The starting design is a 66-residue minibinder that tucks its N-terminal tail into a cleft of bacterial peptide deformylase, the enzyme that removes the formyl group from new proteins.

Target sequence: MKRQVITTANEDKRLRQVSKEVKSFDKNLDQLIIDLSETLEAQTDPPGLGISAPQIGVLKRVFVAKIVNNRQNLSGKKVKSFVNPKIIKFSQKEVTILEGCLSVPELYGHVIRPAELDFESQNKNGRKTTAHYKGLPARIIQHEIDHLNGILFIDHVHDQNGKMFKVEKDKKGQEQFIELAYA

Starting binder: MLYFSPIQILAMARFEAKKLGLGGEKKLSEEEIERIFNALFDSIENPEYYEYFRKNFEKVKDRLEF

Computed backbone of the complex, before any changes:
């Protein structure tokens, strides 16, 4: 079932809470993965790349994402589920990407994160895998794991003294990024 | 939910252009615009991601000039 995405405007504390580990690999987990996947696929403008369970009000350590391992076949795999995800190792090299999030409407910010990582997770049946990720997949994983810890990308922007932006229309009606001043 | 909107892709491209020493005072050539795209997205192996970024970059590439 497609679910409502919780935003900072909802006054819902769950967006800031730490999610709990999945202990039972059962029909409730299967339904959660379906709901996350359908909610992600329903986001088309712009298309979402990943979503975590707390964003639909479920405090479980589960996310889904459109991820391809850098050694995977480019067959166009759709959505993968990640249960009890854990980053094992971060690269020393970092990259800056301008992030936006459906749960933080109207805001965008420069976020510095490790470029690559080693990542462990379980599938819906509880089987563990470990893989190395880089590029956009590594960015997605870090963004979605943050949600499981009640962390939003704007926290990184503040902690890193990064630039924050809002989208506004100019006099010609074209969208523009407007840099926000620190309060 | 992480996403990348077309206006966000434009902002990323402008930042990358400055890192490459491109743009600013003069109009970018088609080759220079393609260099910016490749610097940002050429390493993407997932064809759905690559197509998404290509499609949205094409929508905004004419706005790379400041």
């Amino acid at each position: 079932m497609k679910r409502q995405v919780i935003t900072t405007a909802n006054e819902d504390k769950r967006l800031r809470q730490v999610s709990k580990e999945v202990k039972s690999f059962d029909k409730n987990l299967d339904q959660l993965i379906i709901d996350l996947s359908e909610t992600l696929e329903a986001q088309t403008d712009p298309p979402g790349l990943g979503i975590s369970a707390p964003q639909i009000g479920v405090l479980k350590r589960v996310f889904v994402a459109k991820i391809v391992n850098n050694r995977q076949n480019l067959s166009g795999k759709k959505v993968k589920s990640f249960v009890n995800p854990k980053i094992i190792k971060f690269s020393q090299k970092e990259v800056t990407i301008l992030e936006g999030c459906l749960s933080v409407p109207e805001l965008y910010g420069h976020v510095i994160r490790p470029a690559e990582l080693d990542f462990e997770s379980q599938n819906k049946n509880g089987r563990k895998t470990t893989a190395h990720y880089k590029g956009l997949p590594a960015r997605i994983i870090q963004h979605e794991i943050d949600h499981l810890n009640g962390i939003l990308f704007i926290d990184h922007v503040h902690d890193q003294n990064g630039k924050m932006f809002k989208v506004e229309k100019d006099k010609k009606g074209q969208e523009q990024f407007i840099e926000l001043a620190y309060a | 939910m992480l996403y990348f909107s077309p206006i966000q892709i434009l902002a990323m491209a402008r930042f990358e252009a400055k890192k490459l020493g491109l743009g600013g005072e003069k109009k970018l050539s088609e080759e220079e615009i393609e260099r910016i795209f490749n610097a940002l997205f050429d390493s993407i192996e997932n064809p759905e991601y690559y197509e998404y970024f290509r499609k949205n970059f094409e929508k905004v590439k004419d706005r790379l000039e400041f």

The binder's Met1 to Phe4 lie in the cleft, its first helix rests on the target's Leu98 and Phe177, and its loop around Tyr49 reaches the target's Val68 and Leu136. All structures and binding outcomes here come from computation, not measurement.

Is the L2M/Y3W/F4M variant better, worse or the same as the starting design for binding the target?

Prediction: Worse. In the starting tail, Leu2 sits against the target's Ile140 and His143, Tyr3 against its Pro46 and Leu102, and Phe4 against its Leu49 and Ile97. The variant cannot be placed reliably, and no single change can be blamed.

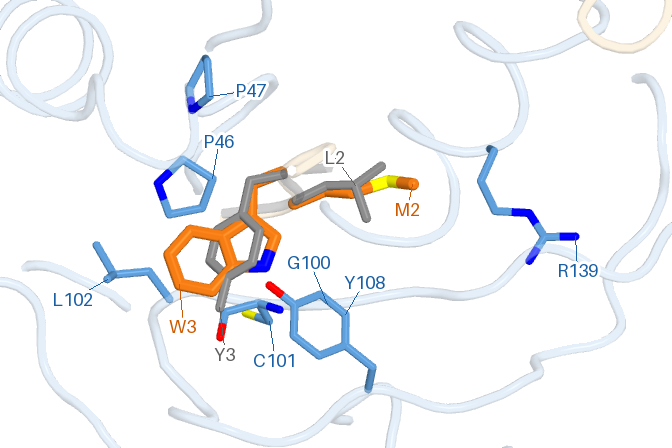
L2M and Y3W near the target's Pro46, Tyr108 and Arg139, with old side chains gray, new ones orange and target residues blue. These views use one predicted model apiece and draw its polar contacts as dashes; the description keeps to bonds found in a majority of the models.

Does the L2F/S43Y/E48G variant gain or lose affinity for the target?

Prediction: It gains a great deal. Phe2 keeps leucine's backbone hydrogen bonds to the target's Leu49, Gly50 and Glu144 and adds packing against Leu49 and Leu136, suggesting a fuller pocket. Tyr43 reaches the target's Thr96 and Ile97, where serine had no lasting contact. The binder's flexible new Gly48 forms a backbone hydrogen bond with the target's Leu74. The changes share the credit, and this variant becomes the current lead.

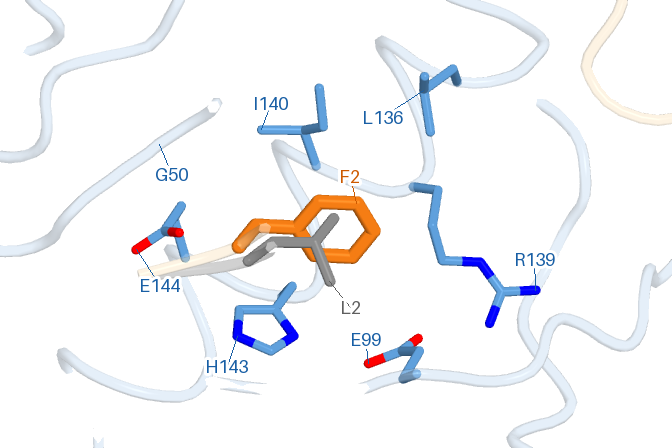
L2F among the target's Leu136, Arg139, Ile140 and His143.

Does Y3W/I44Y/R63N raise binding?

Prediction: It doesn't; it lowers it sharply. In the current lead, Tyr3 lines the cleft, Ile44 packs and hydrogen-bonds with the target's Leu136, and Arg63 bonds to the backbone of the target's Glu175. No dependable arrangement emerges for the variant, so the contacts cannot identify the cause.

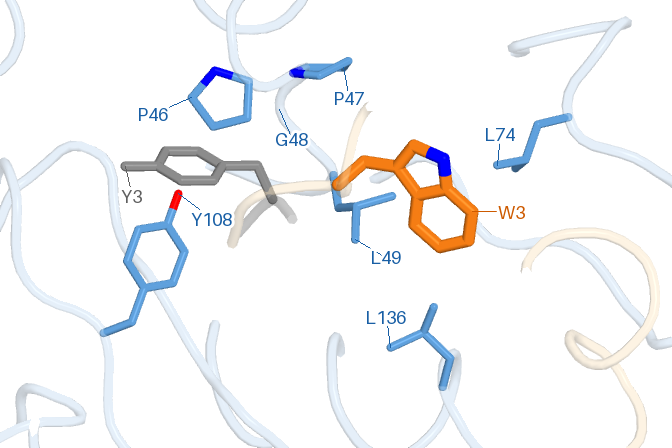
Y3W with the target's Pro46, Pro47 and Tyr108.

Does F2W/F4K/M12L weaken or strengthen the binder's association with the target?

Prediction: It weakens it greatly, leaving the binder's placement uncertain. Phe2 and Phe4 had occupied largely nonpolar sites, and Met12 had covered the target's Leu98. A bulkier ring at position 2 and a charge at position 4 are both plausible liabilities.

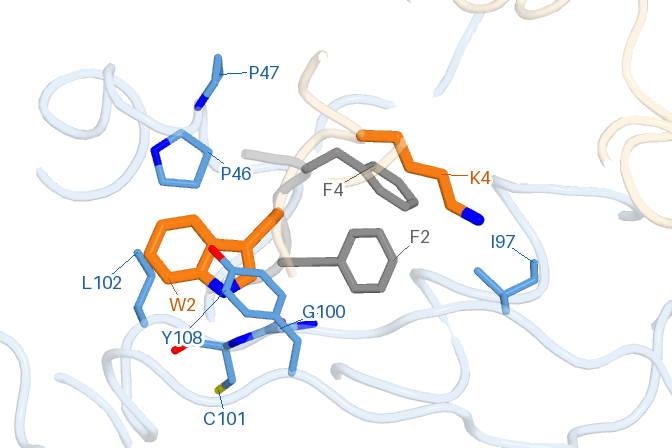
F2W and F4K with the target's Pro46, Ile97 and Tyr108.

With Y3Q, does the binder become less sticky toward the target?

Prediction: Yes, much less sticky. Tyr3 lay against the target's Pro46, Cys101 and Leu102, and with glutamine there is no trustworthy model of the complex. This lone change suggests that a flexible, polar side chain cannot replace tyrosine's flat ring.

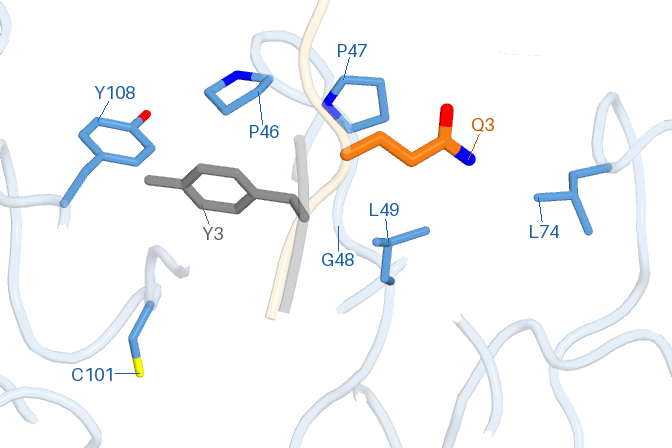
Y3Q with the target's Pro46, Cys101 and Tyr108.

What happens to binding when the binder carries P47E/G48E?

Prediction: Binding probably deteriorates badly. The binder's Pro47 rested on the target's Asn70, and its Gly48 bonded to the target's Leu74. Now Glu47 only grazes the target's Asn73, Glu48 makes no lasting contact, and neighbouring hydrogen bonds to the target's Val68 disappear. Proline and glycine may give this loop the shape it needs.

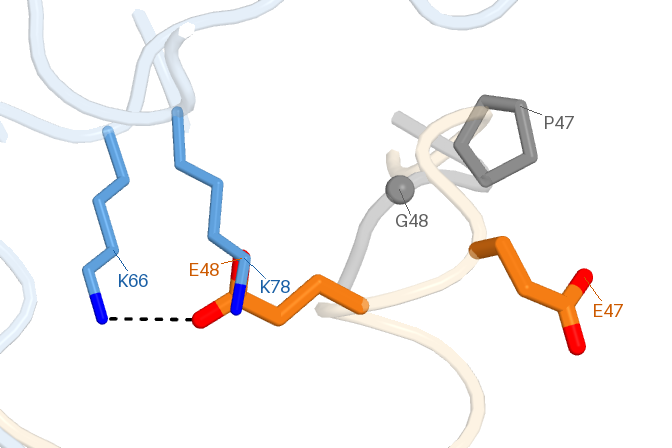
P47E and G48E with the target's Lys66 and Lys78, the old binder overlaid on the new pose.

Is I7A/M12F better, worse or the same as the current lead?

Prediction: Far worse. Ile7 packed against the target's Val167, Glu175 and Phe177, whereas the small alanine only brushes Glu175. Phe12 keeps the target's Leu98 and reaches Phe177, but the binder shifts, pulling Met1 away from the target's Leu40 and Gln43. Either helix change could be responsible.

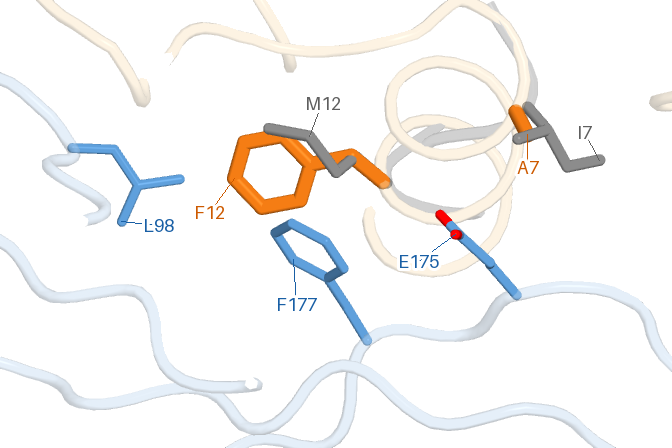
I7A and M12F with the target's Leu98, Glu175 and Phe177, the old binder overlaid on the new pose.

Does the F2W variant gain or lose affinity?

Prediction: It loses affinity. Trp2 lies against the target's Pro46 and Tyr108, abandoning phenylalanine's pocket by Ile140 and His143 and its backbone hydrogen bonds. The double ring appears too large for that pocket.

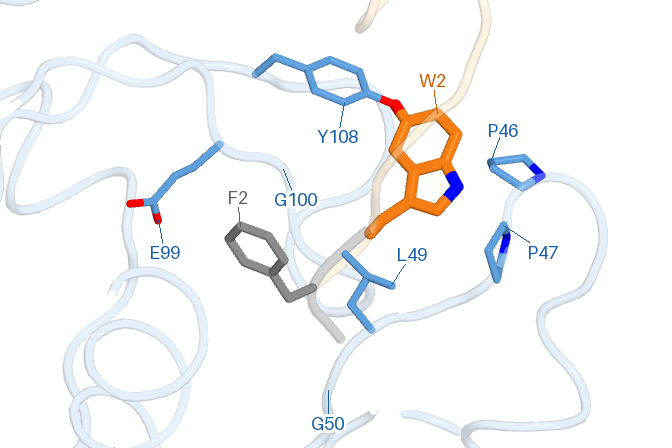
F2W with the target's Pro46, Leu49, Gly50 and Tyr108.

Does I7E/E45K/P47T raise binding?

Prediction: It doesn't; it lowers it considerably. Glu7 loses isoleucine's hydrophobic packing and only skims the target's like-charged Glu175. Lys45 gives up glutamate's faint contacts, and Thr47 leaves the target's Asn70. The binder shifts again and Met1 is displaced, though no one change is isolated.

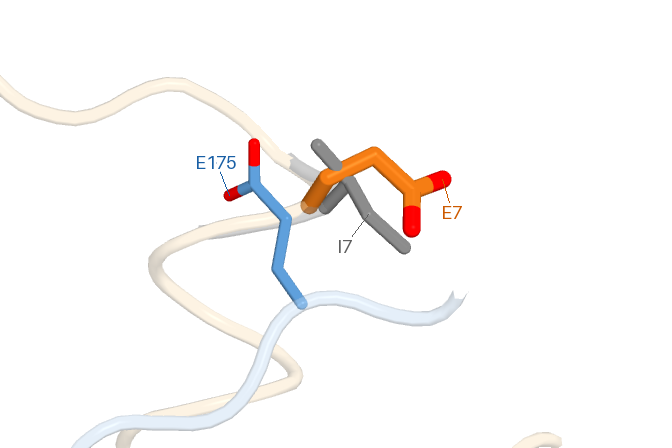
I7E by the target's Glu175, the old binder overlaid on the new pose.

Does M12G weaken or strengthen the association?

Prediction: It weakens it greatly. Met12 packed against the target's Leu98, which glycine has no side chain to reach, and the binder's Ser5 loses its hydrogen bond to the target's Tyr108. Glycine may also loosen the helix, adding to the cost of the lost packing.

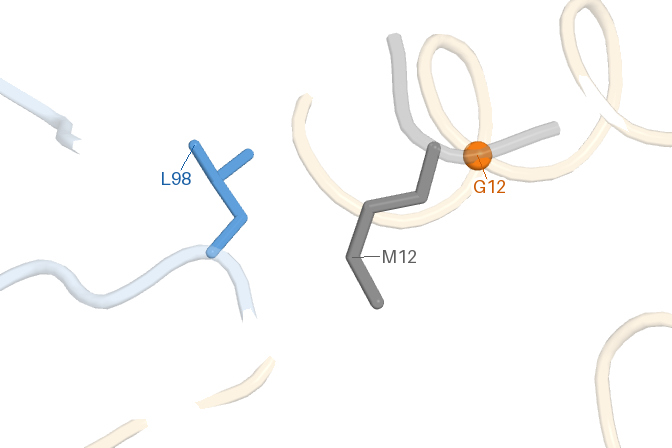
M12G opposite the target's Leu98.

With N56I/F66E, does the binder become less sticky?

Prediction: No, it becomes stickier. Neither old residue had lasting contact with the target. Ile56 now packs against the target's Pro46, a suitable nonpolar partner, while Glu66 just brushes the target's Gln174. The new packing may explain the gain, but the changes are not tested apart. Both enter the current lead.

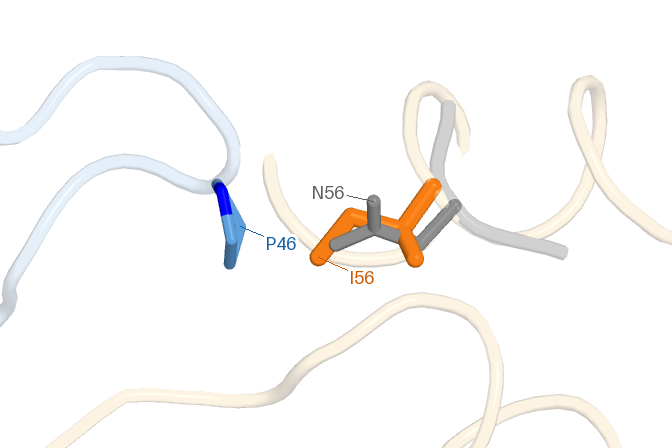
N56I beside the target's Pro46.

What happens to binding with I7V?

Prediction: Binding probably stays about level. Valine keeps isoleucine's contacts with the target's Val167, Glu175 and Phe177 and also meets Tyr108 and Gln176. Either branched, nonpolar side chain seems to serve, and the current lead keeps Ile7.

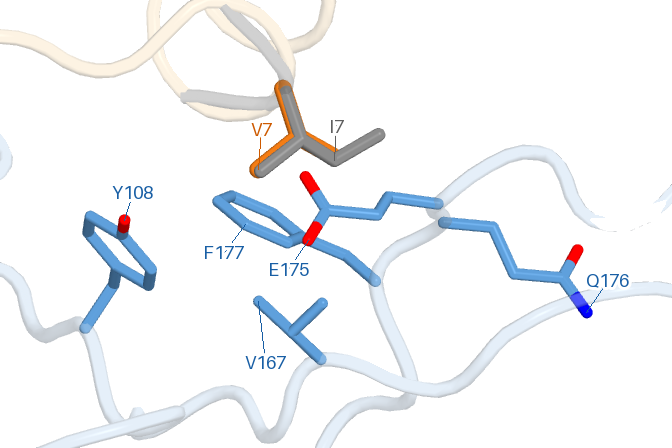
I7V among the target's Val167, Glu175 and Phe177.

Is Y49D/F53L better, worse or the same as the current lead?

Prediction: Worse. Tyr49 spread across the target's Val68, Leu74, Leu136 and Pro137 and hydrogen-bonded to the backbone at Lys66 and Val68. Asp49 keeps Leu136 and forms a salt bridge with the target's Lys77, while Leu53 loses phenylalanine's contact with Leu136. The salt bridge apparently cannot make up for the lost aromatic packing.

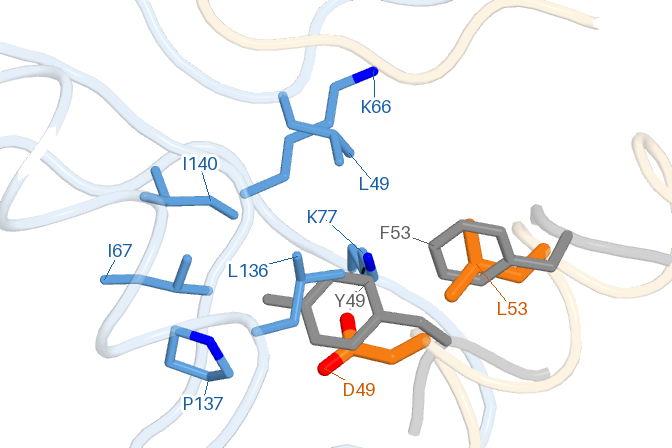
Y49D and F53L with the target's Lys66, Lys77, Leu136 and Pro137.

Does F2T/P6M/P47S gain or lose affinity?

Prediction: It loses a great deal. Thr2 keeps the backbone hydrogen bonds and adds a side-chain bond to the target's Glu144, but no longer packs against Glu99, Leu136, Arg139 or His143. Met6 loses proline's light touch on the target's Pro46, and Ser47 hardly reaches the target's Asn70. An underfilled pocket is one likely contributor.

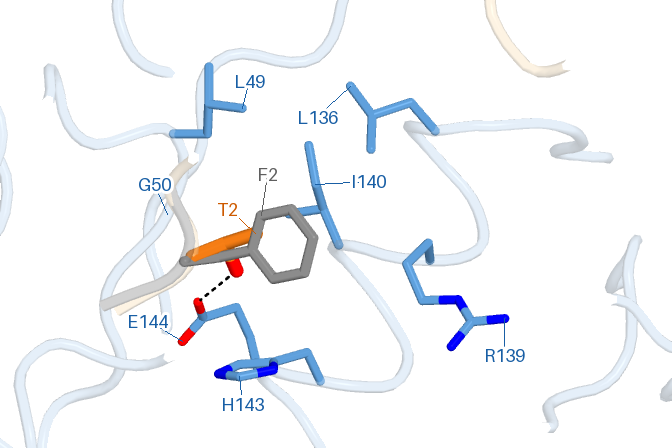
F2T among the target's Leu49, Ile140, His143 and Glu144.

Does E45D raise binding?

Prediction: It does. Glu45 only grazed the target's Gly135, whereas Asp45 packs against it, and the binder's Ile44 and Asn46 gain hydrogen bonds to the backbone of the target's Leu136 and Val68. The same charge on a shorter side chain may let the loop settle closer. Asp45 joins the current lead.

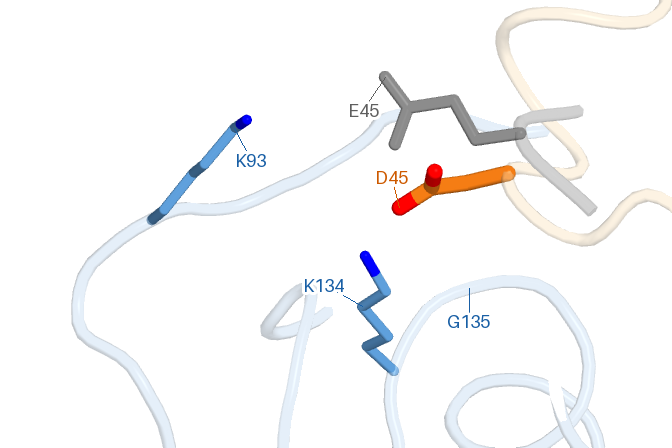
E45D near the target's Lys93, Lys134 and Gly135.

Does E51D/D62N/E65G weaken or strengthen the association?

Prediction: It weakens it. None of these binder residues had lasting target contact, and afterwards only Asp51 brushes the target's Asn73. The binder's Asp45 loses its packing on the target's Gly135, but the contacts do not clearly explain the decline.

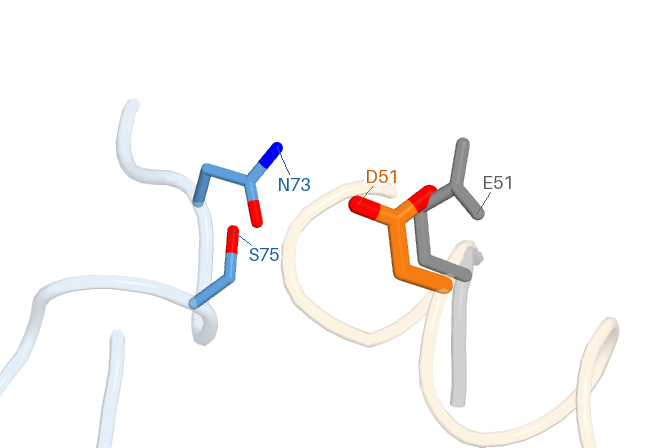
E51D near the target's Asn73 and Ser75.

The best design carries L2F/S43Y/E45D/E48G/N56I/F66E and is predicted to bind far better than the start.

Final binder: MFYFSPIQILAMARFEAKKLGLGGEKKLSEEEIERIFNALFDYIDNPGYYEYFRKIFEKVKDRLEE

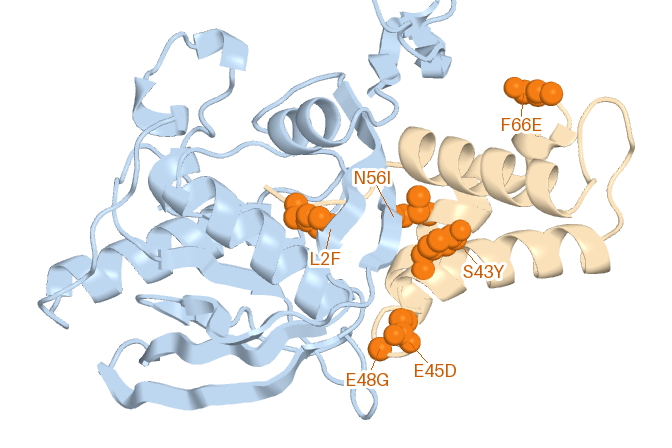
The final complex, with the target pale blue, the binder pale orange and side chains that differ from the start as orange spheres.

The predictions favor a binder whose tail fills the cleft: Met1 by the target's Leu40 and Leu102, phenylalanine at position 2 against Ile140 and His143, tyrosine at 3, and nonpolar Phe4 by Ile97. On the first helix they favor isoleucine or valine at 7 and methionine at 12. In the binder's loop they favor Asp45, the Pro47 and Gly48 pair, and aromatic Tyr49, which shares the target's Leu136 with Phe53. Tyr43, Ile56 and Glu66 come from favorable combinations, but their individual value is unknown.

The changes most clearly disfavored are tryptophan at 2, glutamine at 3 and glycine at 12. Combined changes also caution against putting charges on the nonpolar contacts at 4, 7 and 49, or replacing the loop's proline and glycine.